# A minibinder for a helix-turn-helix regulator, mutation by mutation

The surface this binder covers is a patch of helices and neighbouring loops on a helix-turn-helix transcriptional regulator from Bacteroidota. It mixes hydrophobic side chains with charged ones, and the binder meets it with 63 residues arranged in three helices.

Target sequence: MKLNNPDLKNDKKQTTSGKKESCTKIIQPVQDALYVLSGKWKLPIIISLTYGNKRFSQMAREIPKITDRMLAKELRELEINQLVKRKVYDSIPVMVEYSLTEYGKTLNPAIDELYKWGVQHRKKIIGKD

Starting binder: SEEEEARFYEAADRFLENGGSDDGYREVLSAFDDLVEAEGGDDVSPEAVFYFSLALYAYLKSQ

Every structure and every effect on binding described here comes from computation, not from a laboratory measurement. Mutations are always in the binder, and each variant is made from and compared with the working design, the best one up to that point.

## Val49Trp/Tyr51Gln/Tyr57Trp/Lys61Tyr

What happens when helix 3 takes Val49Trp/Tyr51Gln/Tyr57Trp/Lys61Tyr? Predicted affinity decreases sharply, and the variant is dropped. In the starting binder, Val49 rests against target Lys40, Trp41 and Pro44, and Tyr51 hydrogen-bonds to target Arg122. Tyr57 lies among target Ile47, Tyr51, Ile111 and Tyr115 and hydrogen-bonds to target Asp112, which also forms a salt bridge with binder Lys61. Added bulk and lost polar pairings could both matter, but the variant cannot be placed reliably.

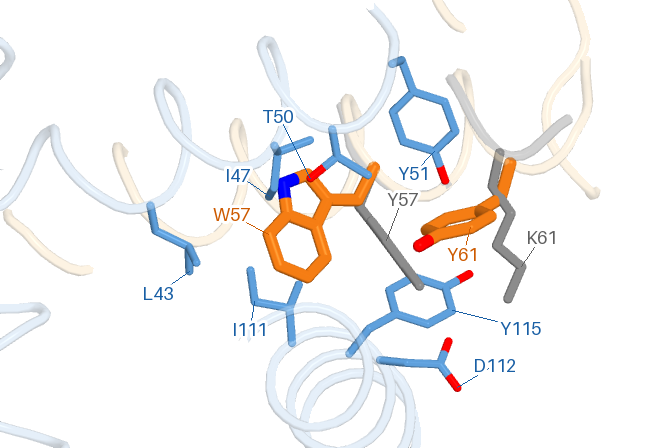
Tyr57Trp and Lys61Tyr, overlaid on the earlier pose near target Ile47, Tyr51, Asp112 and Tyr115, with old side chains gray, new ones orange and target residues blue. Here and below, any dashes link polar atoms that lie close in one sampled model; a bond that most other predictions lack is treated as absent in the text.

## Tyr25Asn/Val36Gln

How does Tyr25Asn/Val36Gln in helix 2 fare? By the model, the binder is far less likely to bind, so neither mutation stays. Tyr25 only grazes target Glu62, while Val36 leans on target Lys65. Both replacements trade hydrophobic surface for a polar amide, which might weaken the interface or the binder's own fold. No dependable pose emerges to settle which.

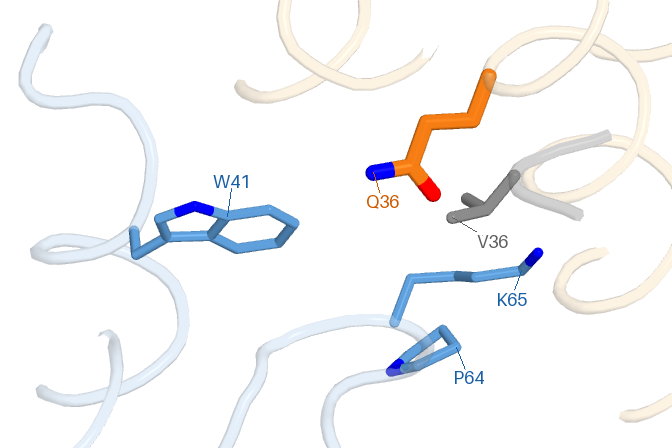
Val36Gln with target Trp41, Pro64 and Lys65.

## Asp13Gln/Tyr25Lys

What does Asp13Gln/Tyr25Lys do? It is predicted to destabilize the complex and is set aside. Asp13, in helix 1, forms a salt bridge with target Arg122 that neutral glutamine cannot reproduce, and position 25 again loses its ring. The new contacts are uncertain, and either mutation could be responsible.

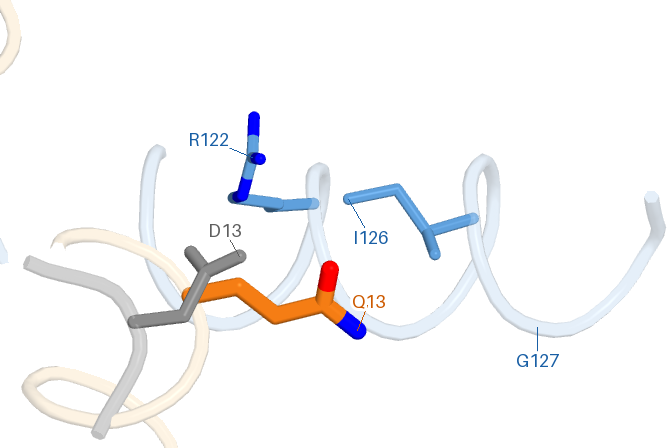
Asp13Gln with target Arg122, Ile126 and Gly127.

## Asp42Glu/Leu56Ile

And the chemically conservative Asp42Glu/Leu56Ile? Predicted affinity decreases, leaving the starting binder in place. Asp42, in the loop before helix 3, makes a backbone hydrogen bond with target Lys40 and a salt bridge with target Arg69. Leu56 fits against target Pro44 and Ile47. Glutamate keeps the charge and isoleucine the volume, so reach or branching may be at issue, though the variant's position is unresolved.

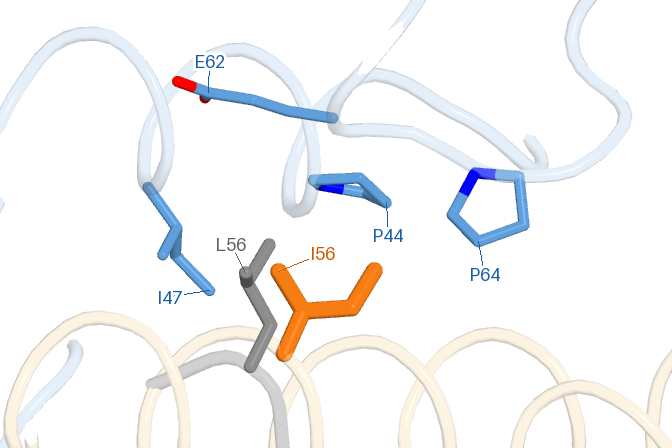
Leu56Ile with target Pro44, Ile47, Glu62 and Pro64.

## Leu29Trp

What comes of Leu29Trp in helix 2? The model finds the binder more likely to bind, and this becomes the working design. Leucine and tryptophan both lie against target Pro64, but a broad aromatic face is a natural partner for a proline ring. Farther along the helix, binder Asp33 gains contact with target Pro64 and binder Glu37 with target Lys65, suggesting that helix 2 settles more closely against this loop.

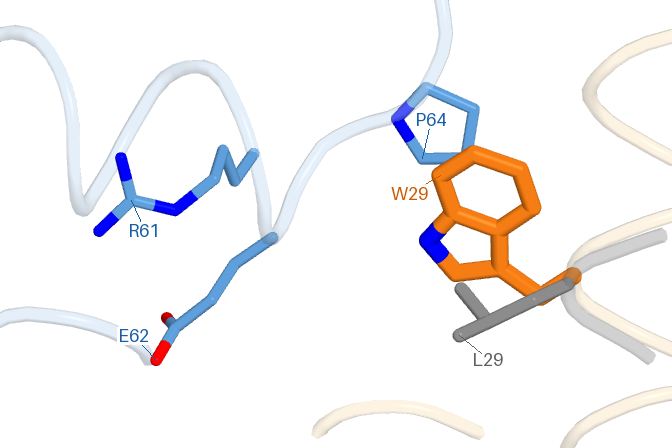
Leu29Trp with target Arg61, Glu62 and Pro64.

## Leu16Phe

How does the complex respond to Leu16Phe in helix 1? Predicted affinity is essentially unchanged, and the mutation is not adopted. Leucine just brushes target Tyr115 and Val119, whereas phenylalanine makes fuller contact with Tyr115. Meanwhile binder Val44 loses its packing against target Lys40, so gain and loss may cancel.

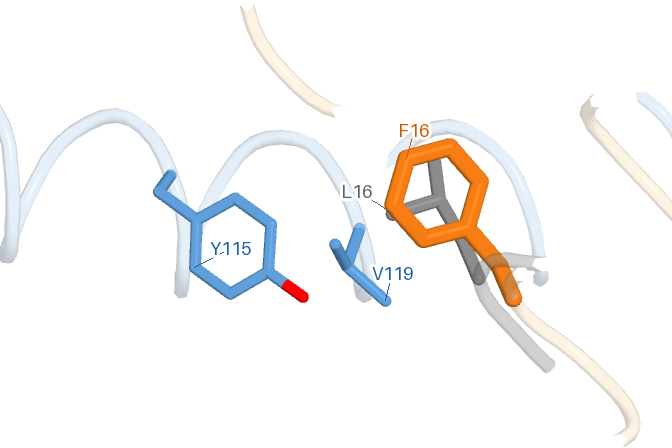
Leu16Phe with target Tyr115 and Val119.

## Leu56Ile/Tyr57Ile

What follows from Leu56Ile/Tyr57Ile in helix 3? The pair is predicted to destabilize the complex severely and is discarded. Isoleucine at 57 has neither the ring that spans target Ile47, Tyr51, Ile111 and Tyr115 nor the hydroxyl that reaches target Asp112. That is a plausible cause, but position 56 changes too, and no trustworthy pose results.

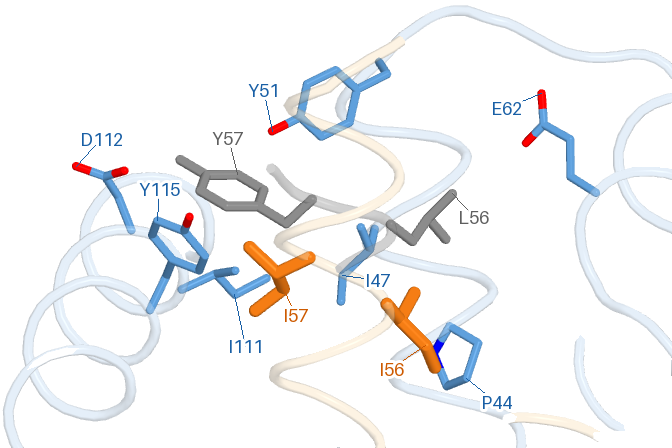
Leu56Ile and Tyr57Ile with target Pro44, Ile47, Tyr51, Asp112 and Tyr115.

## Gly41Ala/Phe52Tyr

What is the effect of Gly41Ala/Phe52Tyr? Predicted affinity increases greatly, and both mutations enter the working design. In the binder's loop, Gly41 has no lasting target contact, while Ala41 makes a backbone hydrogen bond with target Lys40 and touches target Met70, as binder Asp42 now does too. In helix 3, Tyr52 keeps phenylalanine's contact with target Pro64, lies against target Glu62 and hydrogen-bonds to its backbone. A methyl group may steady the loop while a hydroxyl anchors the ring, but their shares cannot be separated.

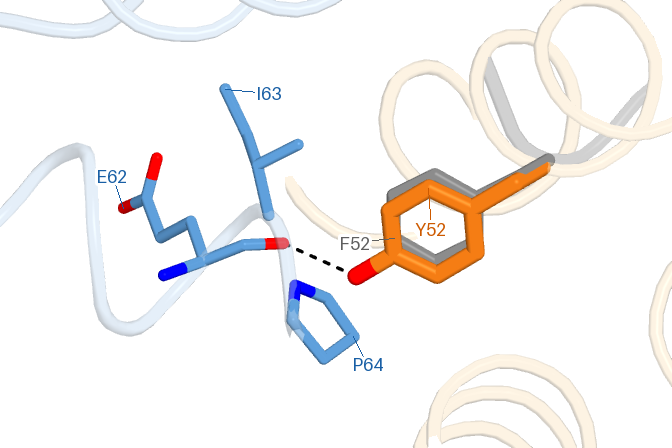
Phe52Tyr with target Glu62, Ile63 and Pro64.

## Leu16Phe/Glu17Asp/Asp33Glu/Tyr51Glu

Where does Leu16Phe/Glu17Asp/Asp33Glu/Tyr51Glu lead? It is predicted to stabilize the complex, and all four mutations carry forward. Glu51 stays against target Arg122 and replaces tyrosine's hydrogen bond with a salt bridge. Phe16 now meets target Val119 and Arg122, and binder Val36 gains target Trp41.

There are losses as well. Asp17 gives up a salt bridge to target Lys128, and Glu33 lies along target Pro64 and Lys65 without aspartate's salt bridge to the lysine. Binder Asp42 leaves target Met70, and binder Ser53 leaves target Pro44. The new partners for Arg122 may outweigh all this, but no single mutation can be credited.

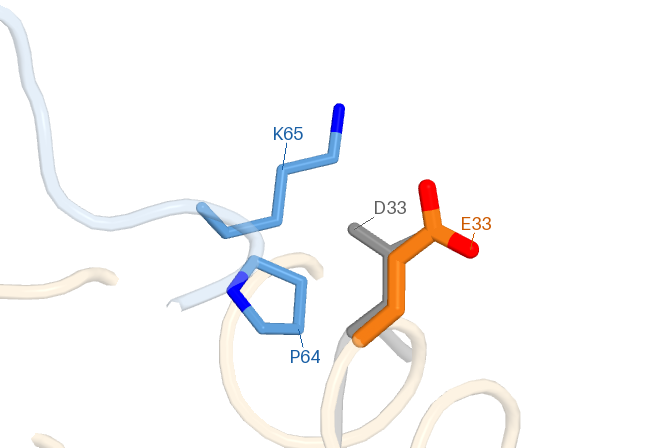
Asp33Glu with target Pro64 and Lys65.

## Gly20Leu/Trp29Leu/Ala41Gly/Glu51Tyr

What about Gly20Leu/Trp29Leu/Ala41Gly/Glu51Tyr, which restores three starting residues? This variant is much less likely to bind, by the model, and is rejected. It removes Trp29, which by now also hydrogen-bonds to the backbone of target Arg61, along with the methyl of Ala41 beside target Met70 and the charge of Glu51 beside target Arg122. Gly20 has no steady target contact, though leucine could strain its loop. With the pose in doubt, these effects remain entangled.

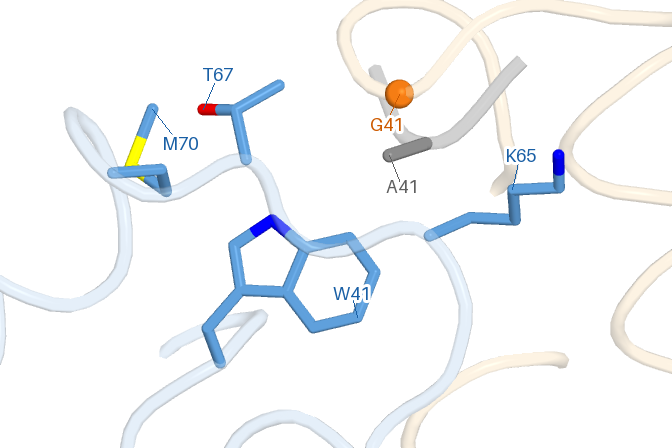
Ala41Gly with target Trp41, Lys65, Thr67 and Met70.

## Asp13Asn

What does Asp13Asn alone change? Predicted affinity holds about level, so aspartate stays. The salt bridge with target Arg122 becomes a hydrogen bond, and binder Asp42 regains a salt bridge with target Arg69. Charge at position 13 thus seems dispensable in this design, perhaps because binder Glu51 also pairs with Arg122.

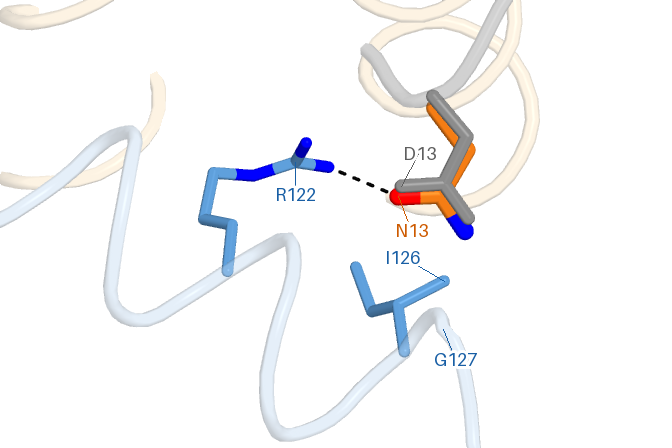
Asp13Asn with target Arg122, Ile126 and Gly127.

## Ser45Tyr/Glu51Lys/Leu56Phe/Tyr57Ala

How does Ser45Tyr/Glu51Lys/Leu56Phe/Tyr57Ala compare? Predicted affinity decreases steeply, and the working design stands. Ser45, in the loop, only skims target Lys40. Lys51 would set a positive charge beside target Arg122, Phe56 would add bulk against target Pro44 and Ile47, and Ala57 would lose tyrosine's reach to target Asp112 and Tyr115. Any of these might hurt, and the model finds no convincing arrangement.

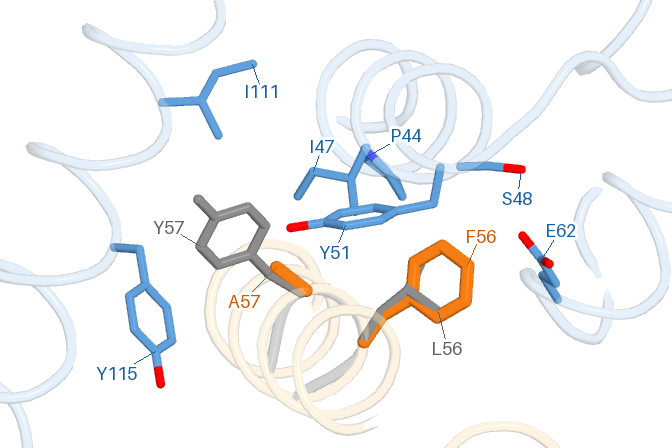
Leu56Phe and Tyr57Ala, overlaid on the earlier pose near target Pro44, Ile47, Tyr51 and Tyr115.

## Glu51Leu/Ser53Gln

What happens with Glu51Leu/Ser53Gln in helix 3? By the model, binding becomes far less likely, and the pair is not kept. Leucine cannot form the salt bridge with target Arg122, and glutamine may need more room than Ser53 occupies against target Leu43. Both explanations are tentative, since the variant has no reliable placement.

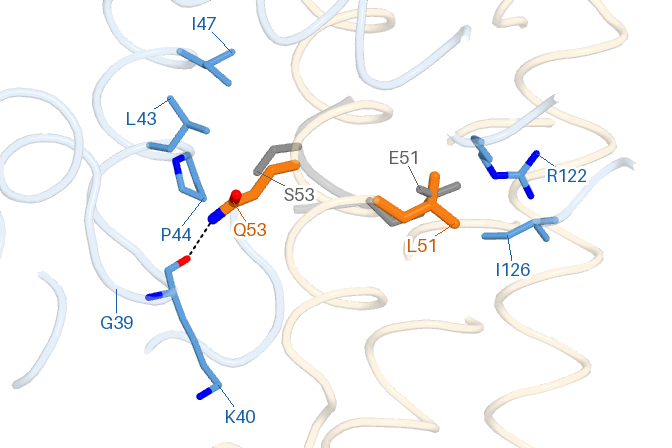
Glu51Leu and Ser53Gln with target Leu43, Pro44 and Arg122.

## Leu56Ala

What is the result of Leu56Ala by itself? It is predicted to destabilize the complex strongly, so leucine remains. Alanine is probably too short to cover target Pro44 and Ile47, although the resulting pose is unclear. This variant isolates position 56. The earlier isoleucine and phenylalanine variants, each with other mutations, are consistent with a need for leucine's particular shape.

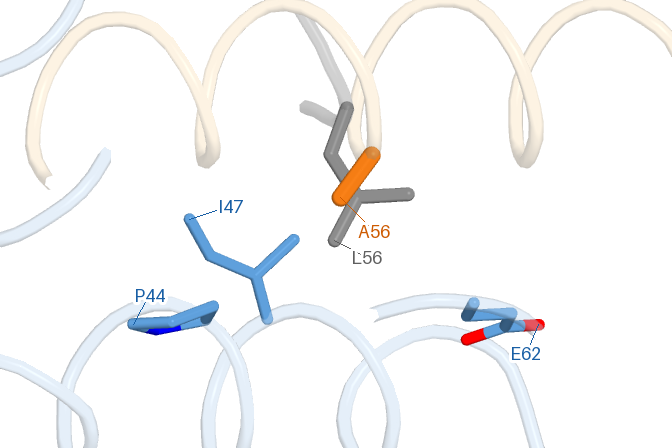
Leu56Ala, overlaid on the earlier pose near target Pro44, Ile47 and Glu62.

## Val44Tyr

How does the binder's loop take Val44Tyr? Predicted affinity decreases by a wide margin, and valine is retained. Val44 nestles against target Lys40 and Trp41 and makes a backbone hydrogen bond with the lysine. Tyrosine can in principle make that bond too, so its bulk is the likelier problem, perhaps displacing the loop. There is no firm pose to confirm this.

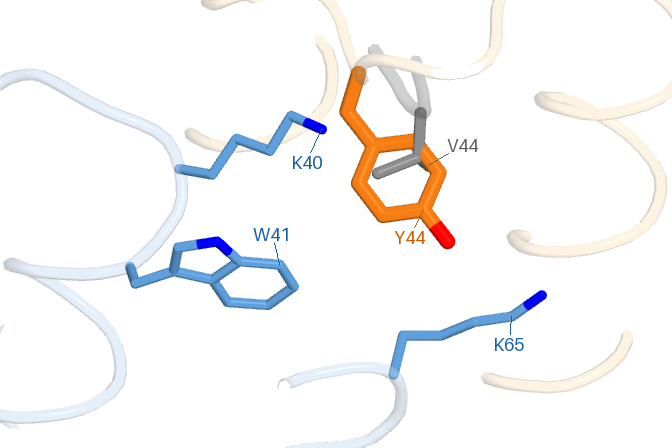
Val44Tyr with target Lys40, Trp41 and Lys65.

## Asp43Met

And Asp43Met, one residue earlier in the loop? The binder is about as likely to bind as before, by the model, and the mutation is left out. Both side chains make only glancing contact with target Lys40, which probably explains why swapping an acid for a hydrophobic chain matters so little.

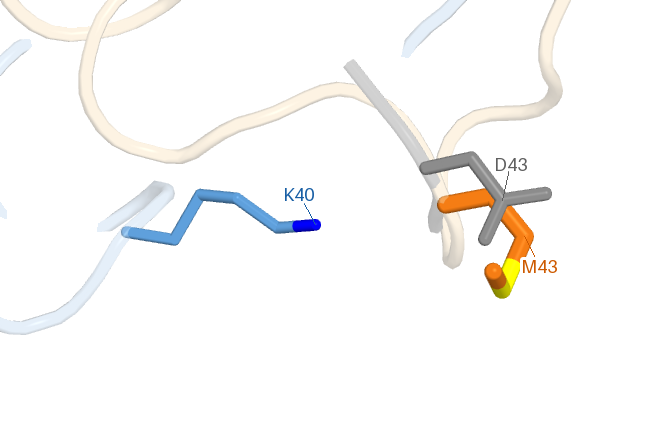
Asp43Met with target Lys40.

## Glu37Arg/Val49Phe/Glu51Asn/Tyr57Asn

What does Glu37Arg/Val49Phe/Glu51Asn/Tyr57Asn bring? A large destabilization of the complex is predicted, and none of the mutations is kept. Arg37 would face the like charge of target Lys65, and Phe49 could crowd target Lys40, Trp41 and Pro44. Asn51 lacks a charge to pair with target Arg122, while Asn57 lacks the ring that lies against target Ile47 and Tyr115. The binder's position becomes uncertain, and the cause cannot be narrowed down.

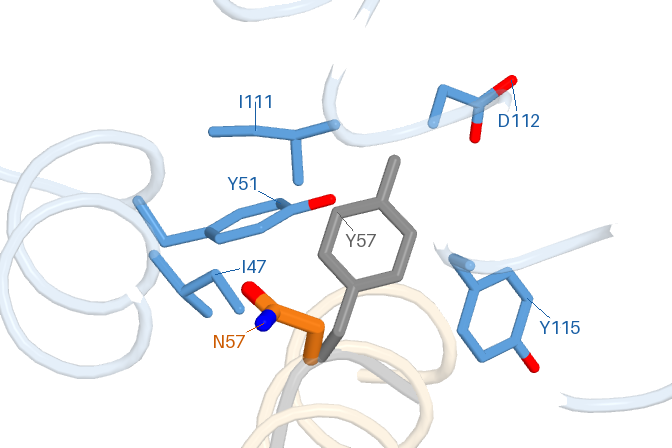
Tyr57Asn, overlaid on the earlier pose near target Ile47, Tyr51, Ile111, Asp112 and Tyr115.

## Val36Phe

What does Val36Phe do in helix 2? Predicted affinity decreases heavily, so the working design keeps valine. Val36 sits against target Trp41 and Lys65, where a ring may not fit, though the model offers no secure pose. Glutamine, tried earlier in a double mutant, is also larger than valine, so both results are compatible with a tight space.

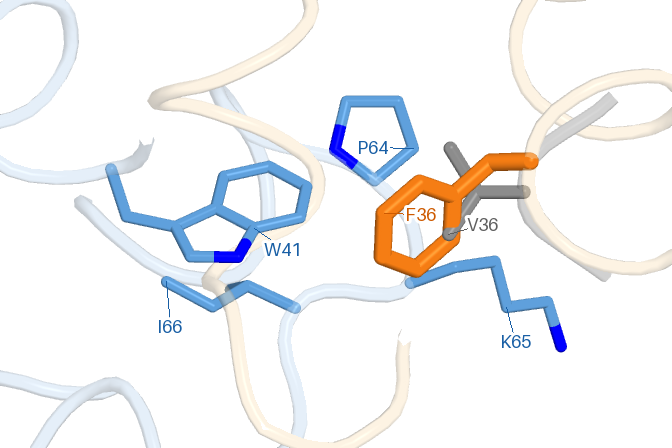
Val36Phe, overlaid on the earlier pose near target Trp41, Pro64, Lys65 and Ile66.

## What this target wants from a binder

The best design overall carries Leu16Phe/Glu17Asp/Leu29Trp/Asp33Glu/Gly41Ala/Tyr51Glu/Phe52Tyr. By the model, it is far more likely to bind than the starting binder, and its interface is predicted with confidence.

Final binder: SEEEEARFYEAADRFFDNGGSDDGYREVWSAFEDLVEAEGADDVSPEAVFEYSLALYAYLKSQ

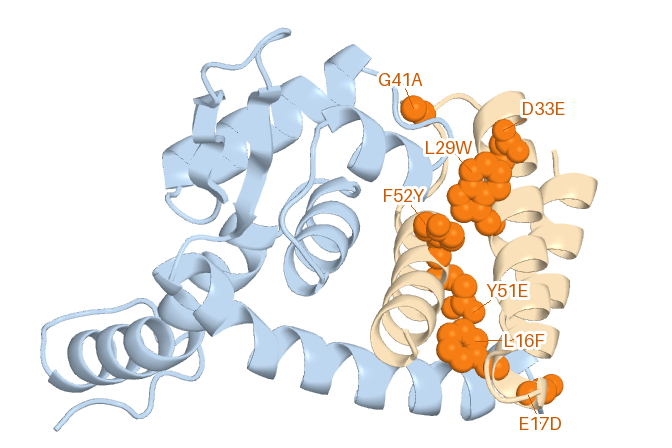
The final complex, with the target pale blue, the binder pale orange and side chains that differ from the start shown as orange spheres.

The predictions favor a largely hydrophobic helix 3 as the centre of the interface, with binder Leu56 against target Pro44 and Ile47, and binder Tyr57 spanning target Ile47, Tyr51, Ile111 and Tyr115. Binder Tyr57 and Lys61 both pair with target Asp112. Every variant that replaces Tyr57 fares much worse, though always alongside other mutations.

Around target Pro64, the predictions favor aromatic side chains that can also hydrogen-bond to the nearby backbone, namely binder Trp29 and Tyr52. Near target Lys40 and Trp41 they favor compact residues: valine at binder positions 36 and 44 and, on less direct evidence, Ala41 and Val49. Target Arg122 appears well served by binder Glu51 and Phe16, with aspartate or asparagine at 13, while binder position 43 accepts aspartate or methionine.

The clearest things to avoid, according to the predictions, are aromatic bulk at binder positions 36 and 44 and trimming Leu56 to alanine. Combined mutations also caution against a large residue at 49 or 53, and against positive charge facing target Lys65 or Arg122.